Designing a minibinder against an integron-associated effector binding protein

The starting design is a 93-residue minibinder with four helices, three of which lie against the target, a Lactobacillales protein containing an integron-associated effector binding domain. All structures and outcomes here are computer predictions, and none comes from an experiment.

Target sequence: MSFLVKECPKTYVVGFSTLVSIPQDPNDFSEMSAHKLEQLANLRQIKEDLESQAIDRHFYAVNDATASPHYLVGVKSNRVIPDLNTFEFPEGTYAVFSKTVANRTEADTFIASSYSELYQSSELQVSGHYLLEVVDCFILESTDPFSIYIPVTMK

Starting binder: MSFREAFEEAIRRYFDKFKEGDPDDREKIRDEFERELQELRKRFKDEDSPSIDYFFYVADQWGGALFDALEDDDEEDAERLYEELLEFLKKFQ

Computed backbone of the complex, before any changes:
């Protein structure tokens, strides 16, 4: 199996959220990857302003399709922070995938293949239309792999 | 039938079922769509195209948002998402 199953507590991800447009070319998602990378670059420029709000040393993004799809970049918090966008990350069971990636396009390709693996699983079902990214490799001088958390339930 | 064609048929069918169906059945209809999405991916499991994996991801995310808008009776948002998804599907080759 290419993933681990993990129980996660409820938390908040706080930061800056932007609308994600559906890709113009279904055979080339580089525009989506460029948008996400631009938002991560914006986070990198202000990361010190957010670190005082954070409950850990990691940086995160949320792909949030629980309404019109949005990309939120930020930090984990124990609370909603005024003037920041917030995603309430539910307590639950998550499939956790990790890979060393060279660029944002590889990260988004990895996200897509991770969903494909879950939809072929005989044991797990995707249970929500959101996912969490650990984006330290785009924000810090980190060699840690790119990680994603996808909500799941047992079939 | 291609993955694009199969997914488009599912989206149109479940959009109609959701709009025309009993509001008390919305969770069931949503669950049926999610299961059909899983069956579609299994049906095309041997496709080795990164485009199909990416297409599946986009279809999952925008399809989910569409049905959330329908569940919330946000008719304007639902119509917009439906049209965007259908336009995306028409461009897939």
């Amino acid at each position: 199996m290419s993933f681990l199953v993990k129980e996660c507590p409820k938390t908040y991800v706080v930061g800056f959220s932007t609308l994600v447009s559906i890709p113009q070319d279904p055979n080339d998602f580089s525009e989506m990857s460029a948008h996400k990378l631009e938002q991560l670059a914006n986070l990198r420029q202000i990361k010190e302003d957010l670190e005082s709000q954070a409950i850990d040393r990691h940086f995160y993004a949320v792909n949030d399709a629980t309404a019109s799809p949005h990309y939120l970049v930020g930090v984990k918090s124990n609370r909603v922070i005024p003037d920041l966008n917030t995603f309430e990350f539910p307590e639950g069971t998550y499939a956790v995938f990790s890979k060393t990636v060279a660029n944002r396009t590889e990260a988004d390709t990895f996200i897509a293949s991770s969903y494909s693996e879950l939809y072929q699983s005989s044991e797990l079902q995707v249970s929500g239309h959101y996912l969490l990214e650990v984006v330290d490799c785009f924000i810090l001088e980190s060699t840690d792999p790119f990680s994603i958390y996808i909500p799941v339930t047992m079939k | 039938m291609s993955f694009r064609e199969a997914f488009e048929e599912a989206i149109r069918r479940y959009f109609d079922k959701f709009k025309e169906g009993d509001p008390d059945d919305r969770e069931k209809i949503r669950d049926e769509f999610e299961r059909e999405l899983q069956e579609l991916r299994k049906r095309f499991k041997d496709e080795d195209s990164p485009s199909i994996d990416y297409f599946f991801y986009v279809a999952d995310q925008w399809g989910g948002a569409l049905f959330d808008a329908l569940e919330d009776d946000d008719e304007e948002d639902a119509e917009r998402l439906y049209e965007e998804l259908l336009e995306f599907l028409k461009k897939f080759q």

Binder helix 2 runs past target Tyr119, Gln120 and His129. Helix 3 forms the middle of the interface, setting binder Tyr57 among target Met32, Ile111, Ala112 and Tyr115, while helix 4 covers the target loop from Ile22 to Pro26. Each step mutates the parent, meaning the best design so far. Mutated residues are always the binder's.

Does changing Arg30 to Glu and Asp60 to Asn make a better binder? Both original residues hydrogen-bond to target His129, Asp60 through its backbone. Asp60 also lies against target Tyr115 and bonds to Tyr119.

Yes, a far better one is predicted, and it becomes the parent. Glu30 still bonds to target His129. Asn60 bonds to target Tyr115, His129 and the Gly128 backbone, while binder Glu34 takes over the bond to target Tyr119. An amide both donates and accepts hydrogen bonds, and may suit this aromatic patch better than a charge, though either mutation could be responsible.

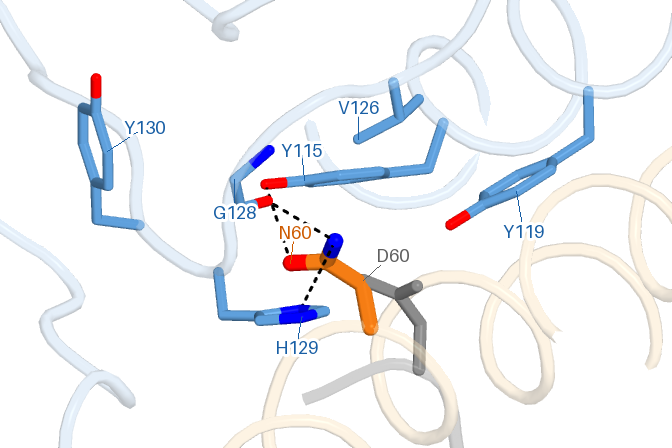
Asp60 to Asn near target Tyr115, Gly128 and His129, with the old side chain gray, the new one orange and target residues blue. In every panel, a dashed line is a polar contact in that particular model; the text counts only contacts that most of the models share.

Are Leu37 to Ala, Glu84 to Pro and Lys91 to Glu together positive, negative or null for affinity? Leu37 rests on target Tyr119, Glu84 grazes target Ile22, and Lys91 bonds to target Gln24.

Strongly negative, the prediction says. Ala37 hardly reaches the tyrosine, Pro84 remains marginal, and Glu91 sits against target Pro26 without the old bond. Lost packing may contribute, as may proline's tendency to disrupt a helix.

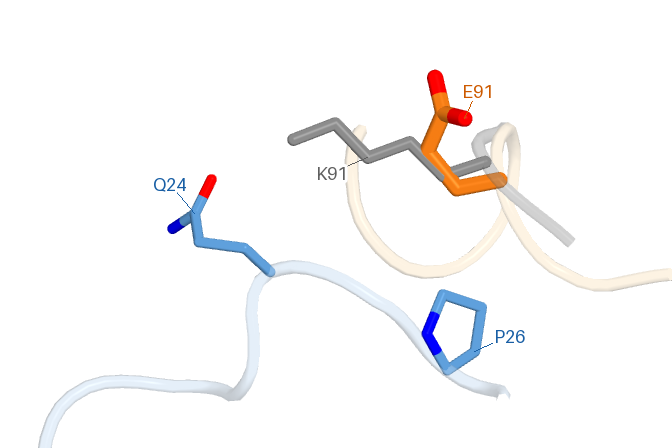
Lys91 to Glu beside target Gln24 and Pro26.

What do Leu37 to Ala and Tyr57 to Ser do to target engagement? Leu37 touches target Tyr119, and Tyr57 fills its largely hydrophobic site while bonding to target Lys36 and Asn63.

Much weaker engagement is expected, and no reliable bound structure emerges. Both mutations remove bulk from the interface, which probably leaves too little packing.

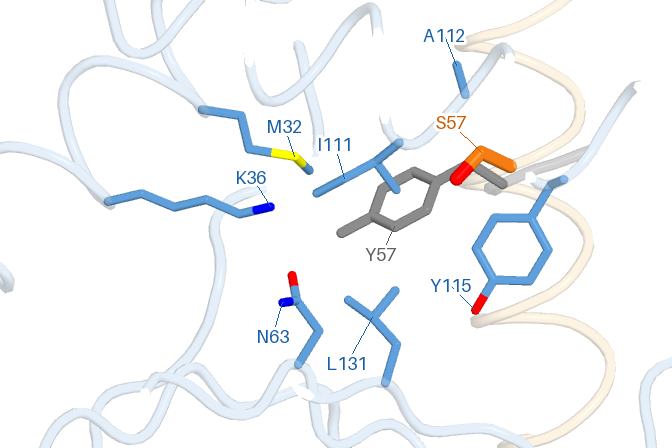
Tyr57 to Ser among target Met32, Ile111, Ala112 and Tyr115.

Is the binder improved by Glu34 to Met, Leu37 to Gly, Gln38 to Ile and Leu81 to Phe? The first three all contact target Tyr119, Glu34 by a hydrogen bond. Gln38 also bonds to target Lys155 and the Leu124 backbone, and Leu81 brushes target Pro69.

No, it is predicted to be worse. Met34 and Ile38 lean on target Tyr119 without hydrogen bonds, and Gly37 loses contact. Phe81 meets target Ser68 and Pro69, but that apparently cannot offset the lost bonds and a flexible glycine within a helix.

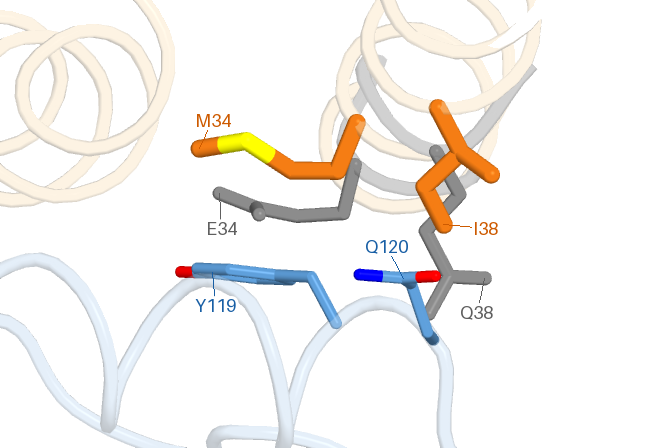
Gln38 to Ile and Glu34 to Met near target Tyr119 and Gln120, with the old binder overlaid on the new pose.

How would you rate Gln38 to Tyr, Lys45 to Gln and Gln61 to Gly for affinity? Gln38 bonds to target Leu124 and Lys155, Lys45 just reaches target Gln120, and Gln61 rests on target Ala65.

Negative, by prediction. Tyr38 bonds to the backbone of target Leu124 and Val126, but Gln45 has no lasting contact and Gly61 only faint ones. Glycine may loosen the central helix, although its effect is not separated from the others.

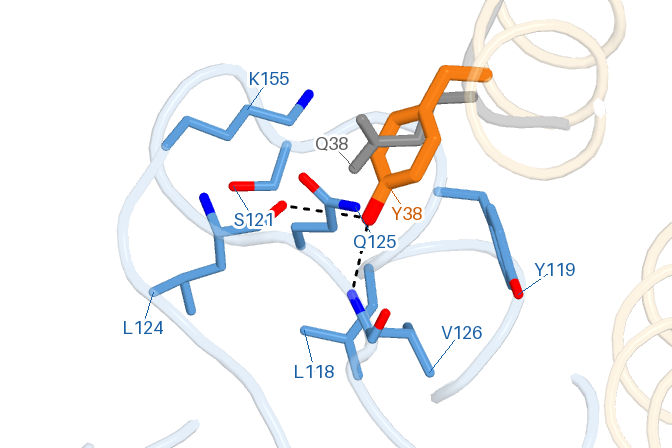
Gln38 to Tyr near target Tyr119, Leu124, Val126 and Lys155.

What follows for engagement from Phe56 to Lys, Ala65 to Leu and Glu84 to Tyr? Phe56 lies against target Tyr119, binder Ala65 shares a backbone hydrogen bond with target Ala65, and Glu84 grazes target Ile22.

Predicted engagement is far weaker, with no trustworthy pose to inspect. A charge in place of an aromatic ring could be costly, and leucine could crowd a place where the backbones meet.

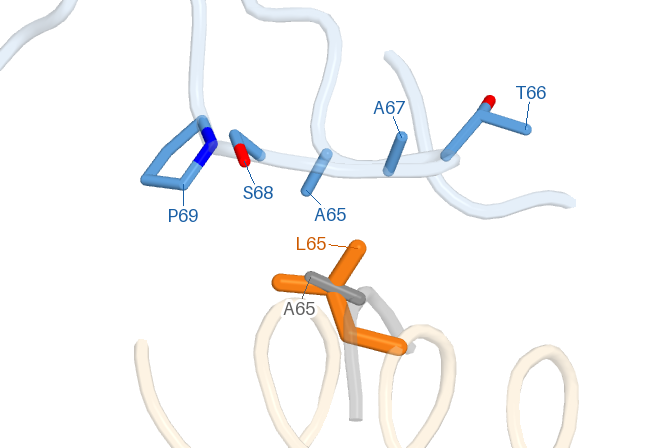
Binder Ala65 to Leu beside the target stretch from Ala65 to Pro69.

Do Arg41 to Tyr, Leu81 to Gln and Phe88 to His give a better binder? Arg41 bonds to target Ser116 and lies across Tyr119 and Gln120. Leu81 brushes target Pro69, and Phe88 covers target Ile22, Pro23, Pro26 and Phe29.

No, a far worse one is predicted, and its placement is uncertain. Making two hydrophobic residues of helix 4 more polar may be the cause, or losing the arginine, or both.

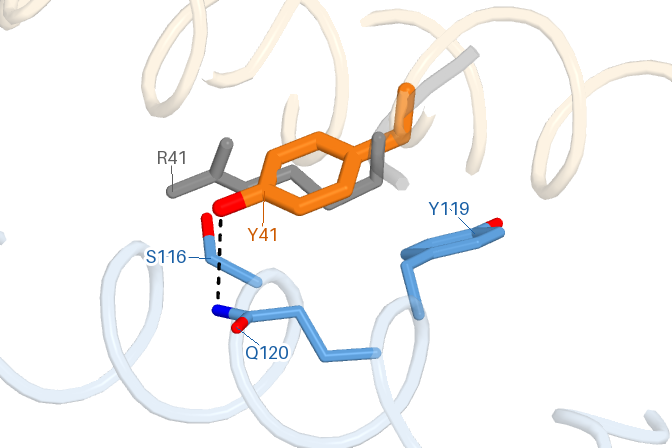
Arg41 to Tyr with target Ser116, Tyr119 and Gln120.

Is the pairing of Tyr57 to Thr and Asn60 to Thr positive, negative or null for affinity? Both original residues touch target Tyr115, Tyr57 from its hydrophobic site and Asn60 as part of its hydrogen-bond network.

Strongly negative in the model, which settles on no dependable complex. Threonine is short, branches close to the backbone and is a mediocre helix former, so it probably cannot stand in for these side chains.

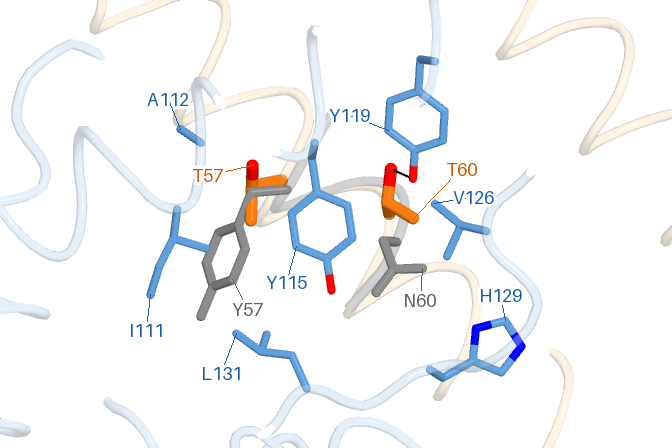
Tyr57 to Thr and Asn60 to Thr near target Ile111, Tyr115 and His129.

How does engagement respond to Glu34 to Asp, Gln38 to Ser and Tyr54 to Asn? Glu34 bonds to target Tyr119, Gln38 to target Leu124 and Lys155, and Tyr54 touches target Phe29, Asp108, Thr109 and Ala112.

Stronger engagement is predicted, and all three mutations are carried forward. Asp34 bonds to target Tyr119 and His129 and, through its backbone, to target Gln125, which Ser38 also bonds to. Asn54 stays against target Phe29 and bonds to the Pro26 backbone. Shorter polar side chains may let the surfaces fit more closely, though the credit belongs to the set.

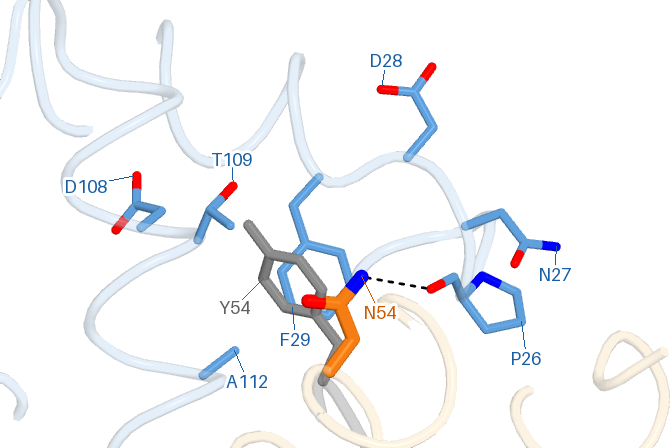
Tyr54 to Asn among target Pro26, Phe29 and Thr109.

Does the binder benefit from Lys42 to Arg, Glu84 to Tyr, Phe92 to Val and Gln93 to Asn? Lys42 touches target Gln120 near the like-charged Lys155, Glu84 now rests on target Ile22, Phe92 meets target Pro26, and Gln93 has no regular partner.

Yes, it is predicted to, and this becomes the parent. Arg42 and Val92 keep the old contacts, and Asn93 skims target Asn27. Tyr84 lies on target Ile22 and adds a bond to the Pro23 backbone, a plausible source of the gain. Its earlier failure therefore probably came from its companions.

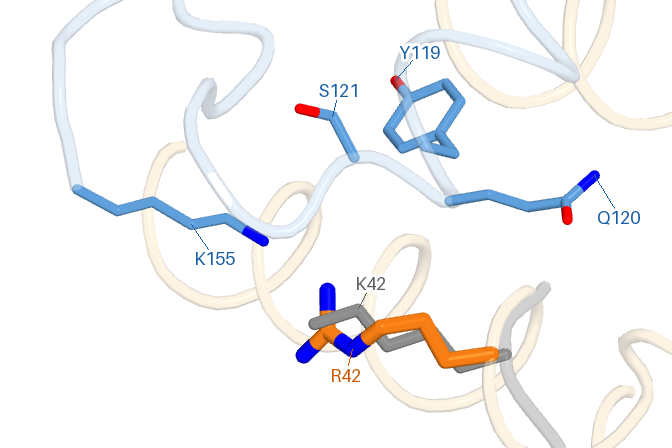
Lys42 to Arg near target Gln120 and Lys155.

How do Arg41 to Tyr and Gly63 to Leu rate for affinity? Arg41 still spans target Ser116, Tyr119 and Gln120, while Gly63 makes no consistent contact.

The computed effect is strongly negative. Tyr41 keeps the arginine's partners and Leu63 just reaches target His129, but binder Asp34 loses its bonds to target Tyr119 and Gln125. Either new side chain might displace helix 2. Tyr41 has now appeared in two poor designs, though never alone.

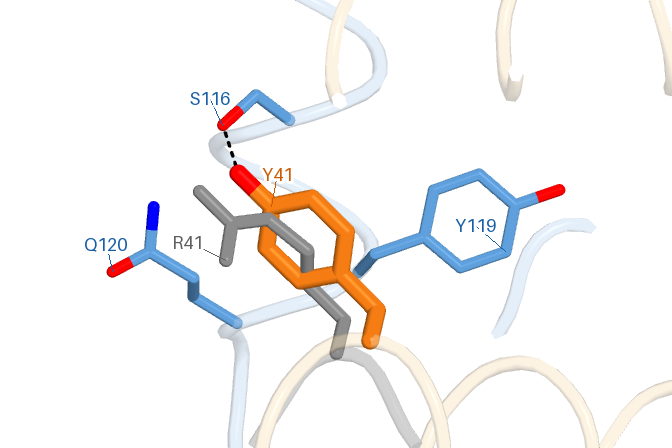
Arg41 to Tyr beside target Ser116, Tyr119 and Gln120.

What happens to engagement with Ile29 to Val, Asp34 to Asn, Asp68 to Glu and Tyr84 to Trp? Ile29 is off the interface, Asp34 bonds to target Tyr119, Gln125 and His129, Asp68 touches target Thr66, and Tyr84 holds target Ile22 and Pro23.

It is expected to weaken. Val29 stays out of contact, and Glu68 and Trp84 keep the same partners, but Asn34 retains only its backbone bond to target Gln125. This suggests that the carboxylate at binder position 34 matters.

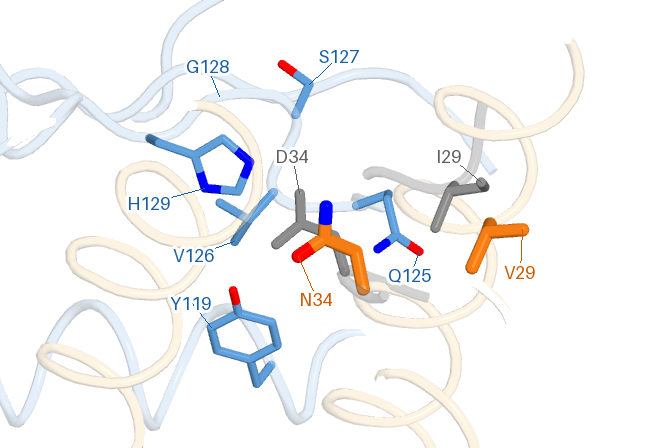
Asp34 to Asn and Ile29 to Val, with target Tyr119, Gln125 and His129.

Do Phe56 to Leu and Gln61 to Met make a better binder? Phe56 rests on target Tyr119, and Gln61 lightly touches several target residues, including Asn63, His129 and Tyr130.

No, the prediction is about the same, so the parent stays. Leu56 meets target Ser116 and Tyr119, and Met61 settles against target Asn63, His129 and Tyr130. The added packing may be offset by losses elsewhere, including the bond from binder Glu30 to target His129.

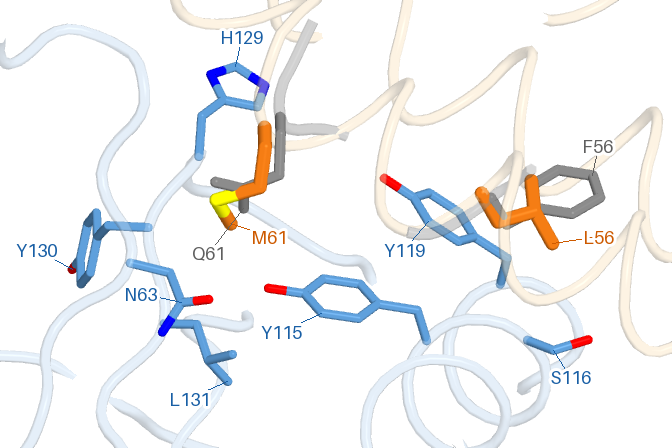
Gln61 to Met and Phe56 to Leu near target Asn63, Tyr119 and His129.

Are Ser38 to Trp and Asp53 to Gln positive, negative or null for affinity? Ser38 touches target Tyr119 and bonds to Gln125, while Asp53 sits on target Ala112 and Ser113 and bonds to Ser116.

Negative, according to the model. Trp38 reaches target Ser121 and Lys155, and Gln53 keeps the old packing, but both original hydrogen bonds disappear. Binder Asp34 and Arg35 also lose contacts with target Gln125, so the large ring may be pushing its neighbours away.

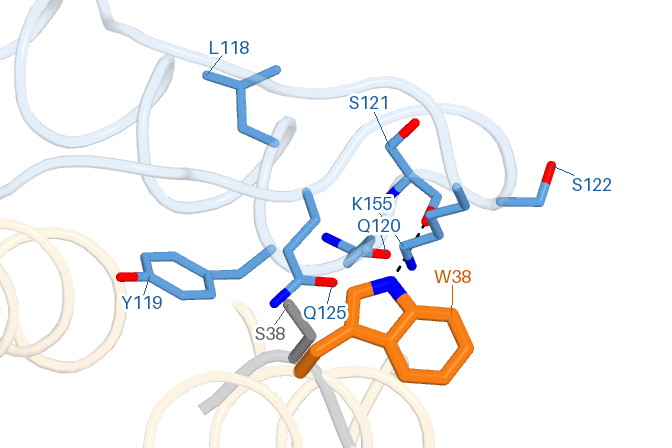
Ser38 to Trp among target Tyr119, Ser121, Gln125 and Lys155.

What would you expect for engagement from Asp34 to Met, Ser38 to Phe, Arg42 to Gln and Ala69 to Leu? Asp34 and Ser38 supply bonds to target Tyr119, Gln125 and His129, Arg42 touches target Gln120, and Ala69 has no stable contact.

Modelled engagement is much weaker. Met34 and Phe38 lie against target Tyr119, Gln42 bonds to the target Gln120 backbone, and Leu69 finds target Ala67. Hydrophobic contact again seems a poor substitute for the polar network on helix 2.

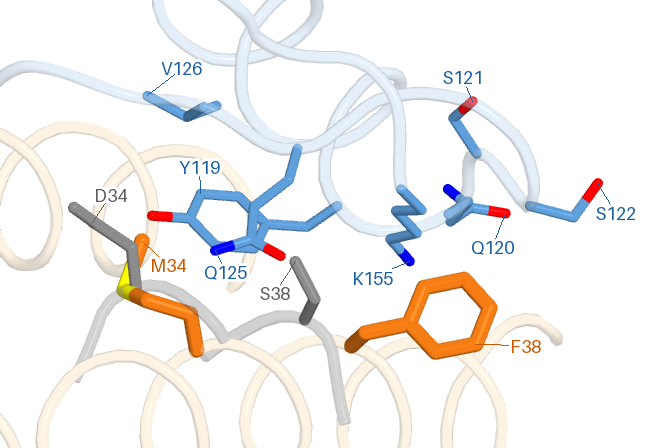
Asp34 to Met and Ser38 to Phe near target Tyr119 and Gln125.

Is the binder better with Ser38 to Arg, Arg42 to Tyr and Ala65 to Ile? Ser38 bonds to target Gln125, Arg42 rests on target Gln120, and binder Ala65 skims target Ala65 and Thr66.

No, it is predicted to be far worse. Ile65 gains contact with target Ala65 and Pro69, but Tyr42 scarcely meets the target. Arg38 keeps the serine's bond while placing positive charge near target Lys155, and binder Asp34 loses its hydrogen bonds. Repulsion and crowding may both contribute.

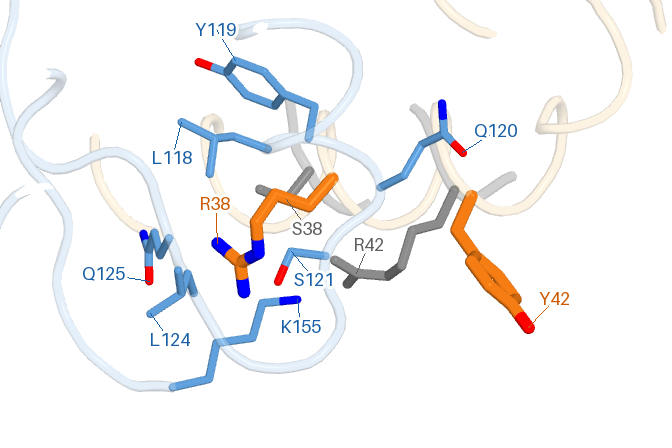
Ser38 to Arg and Arg42 to Tyr near target Gln120, Gln125 and Lys155.

How should Asp48 to Lys and Phe56 to Leu be rated for affinity? Asp48 sits in a loop without a regular target partner, and Phe56 touches target Tyr119.

The predicted effect is roughly null, and the parent is kept. Lys48 also lacks a partner, and Leu56 again meets target Ser116 and Tyr119. Leucine seems an adequate hydrophobic replacement for the ring.

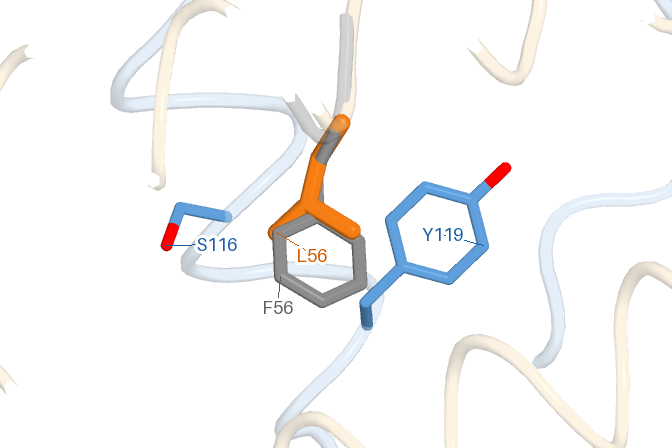
Phe56 to Leu beside target Ser116 and Tyr119.

What is the consequence of Ala10 to Leu and Gln61 to Met for engagement? Ala10 lies in helix 1, off the interface, and Gln61 makes glancing contacts around target Asn63 and His129.

Weaker engagement is predicted. Leu10 stays clear of the target, Met61 now rests on target Ala65, and binder Tyr57 loses contact with target Met32. Since Met61 was tolerated alongside Leu56, the larger Leu10 may disturb the binder's own fold, but the contacts do not settle this.

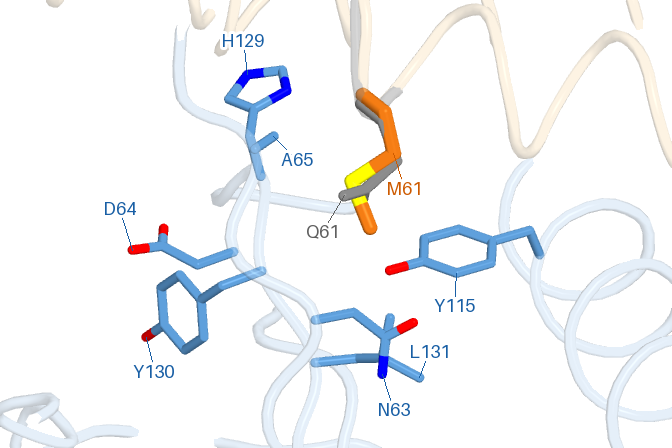
Gln61 to Met near target Asn63, Ala65 and His129.

The best design overall, predicted to be far better than the start, carries Arg30 to Glu, Glu34 to Asp, Gln38 to Ser, Lys42 to Arg, Tyr54 to Asn, Asp60 to Asn, Glu84 to Tyr, Phe92 to Val and Gln93 to Asn.

Final binder: MSFREAFEEAIRRYFDKFKEGDPDDREKIEDEFDRELSELRRRFKDEDSPSIDNFFYVANQWGGALFDALEDDDEEDAERLYEYLLEFLKKVN

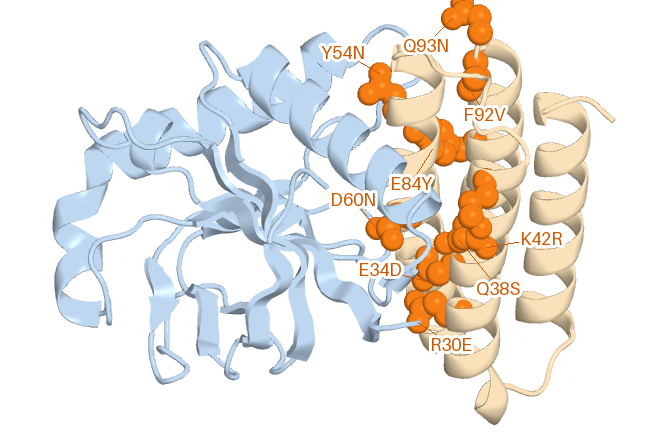
The final complex, with the target pale blue, the binder pale orange and side chains that differ from the start as orange spheres.

Because every step combines mutations, the preferences of single positions remain inferences. The predictions favor an aromatic anchor at binder position 57, against target Met32, Ile111, Ala112 and Tyr115. They also favor surrounding target Tyr119 with binder Leu37, Arg41 and either Phe or Leu at 56, and covering the target loop from Ile22 to Pro26 with binder Tyr84 and Phe88.

Around this packing, the predictions favor short polar side chains on the binder: Asp34 and Ser38 facing target Tyr119, Gln125 and His129, Asn60 beside target Tyr115 and Gly128, Asp53 at target Ser116, and Asn54 at target Pro26. They disfavor designs that shrink binder position 37 or 57, remove the acid at 34, put bulk at 38, or introduce glycine or proline into the contacting helices. Extra hydrophobic contact is not predicted to help when it costs the hydrogen bonds of helix 2.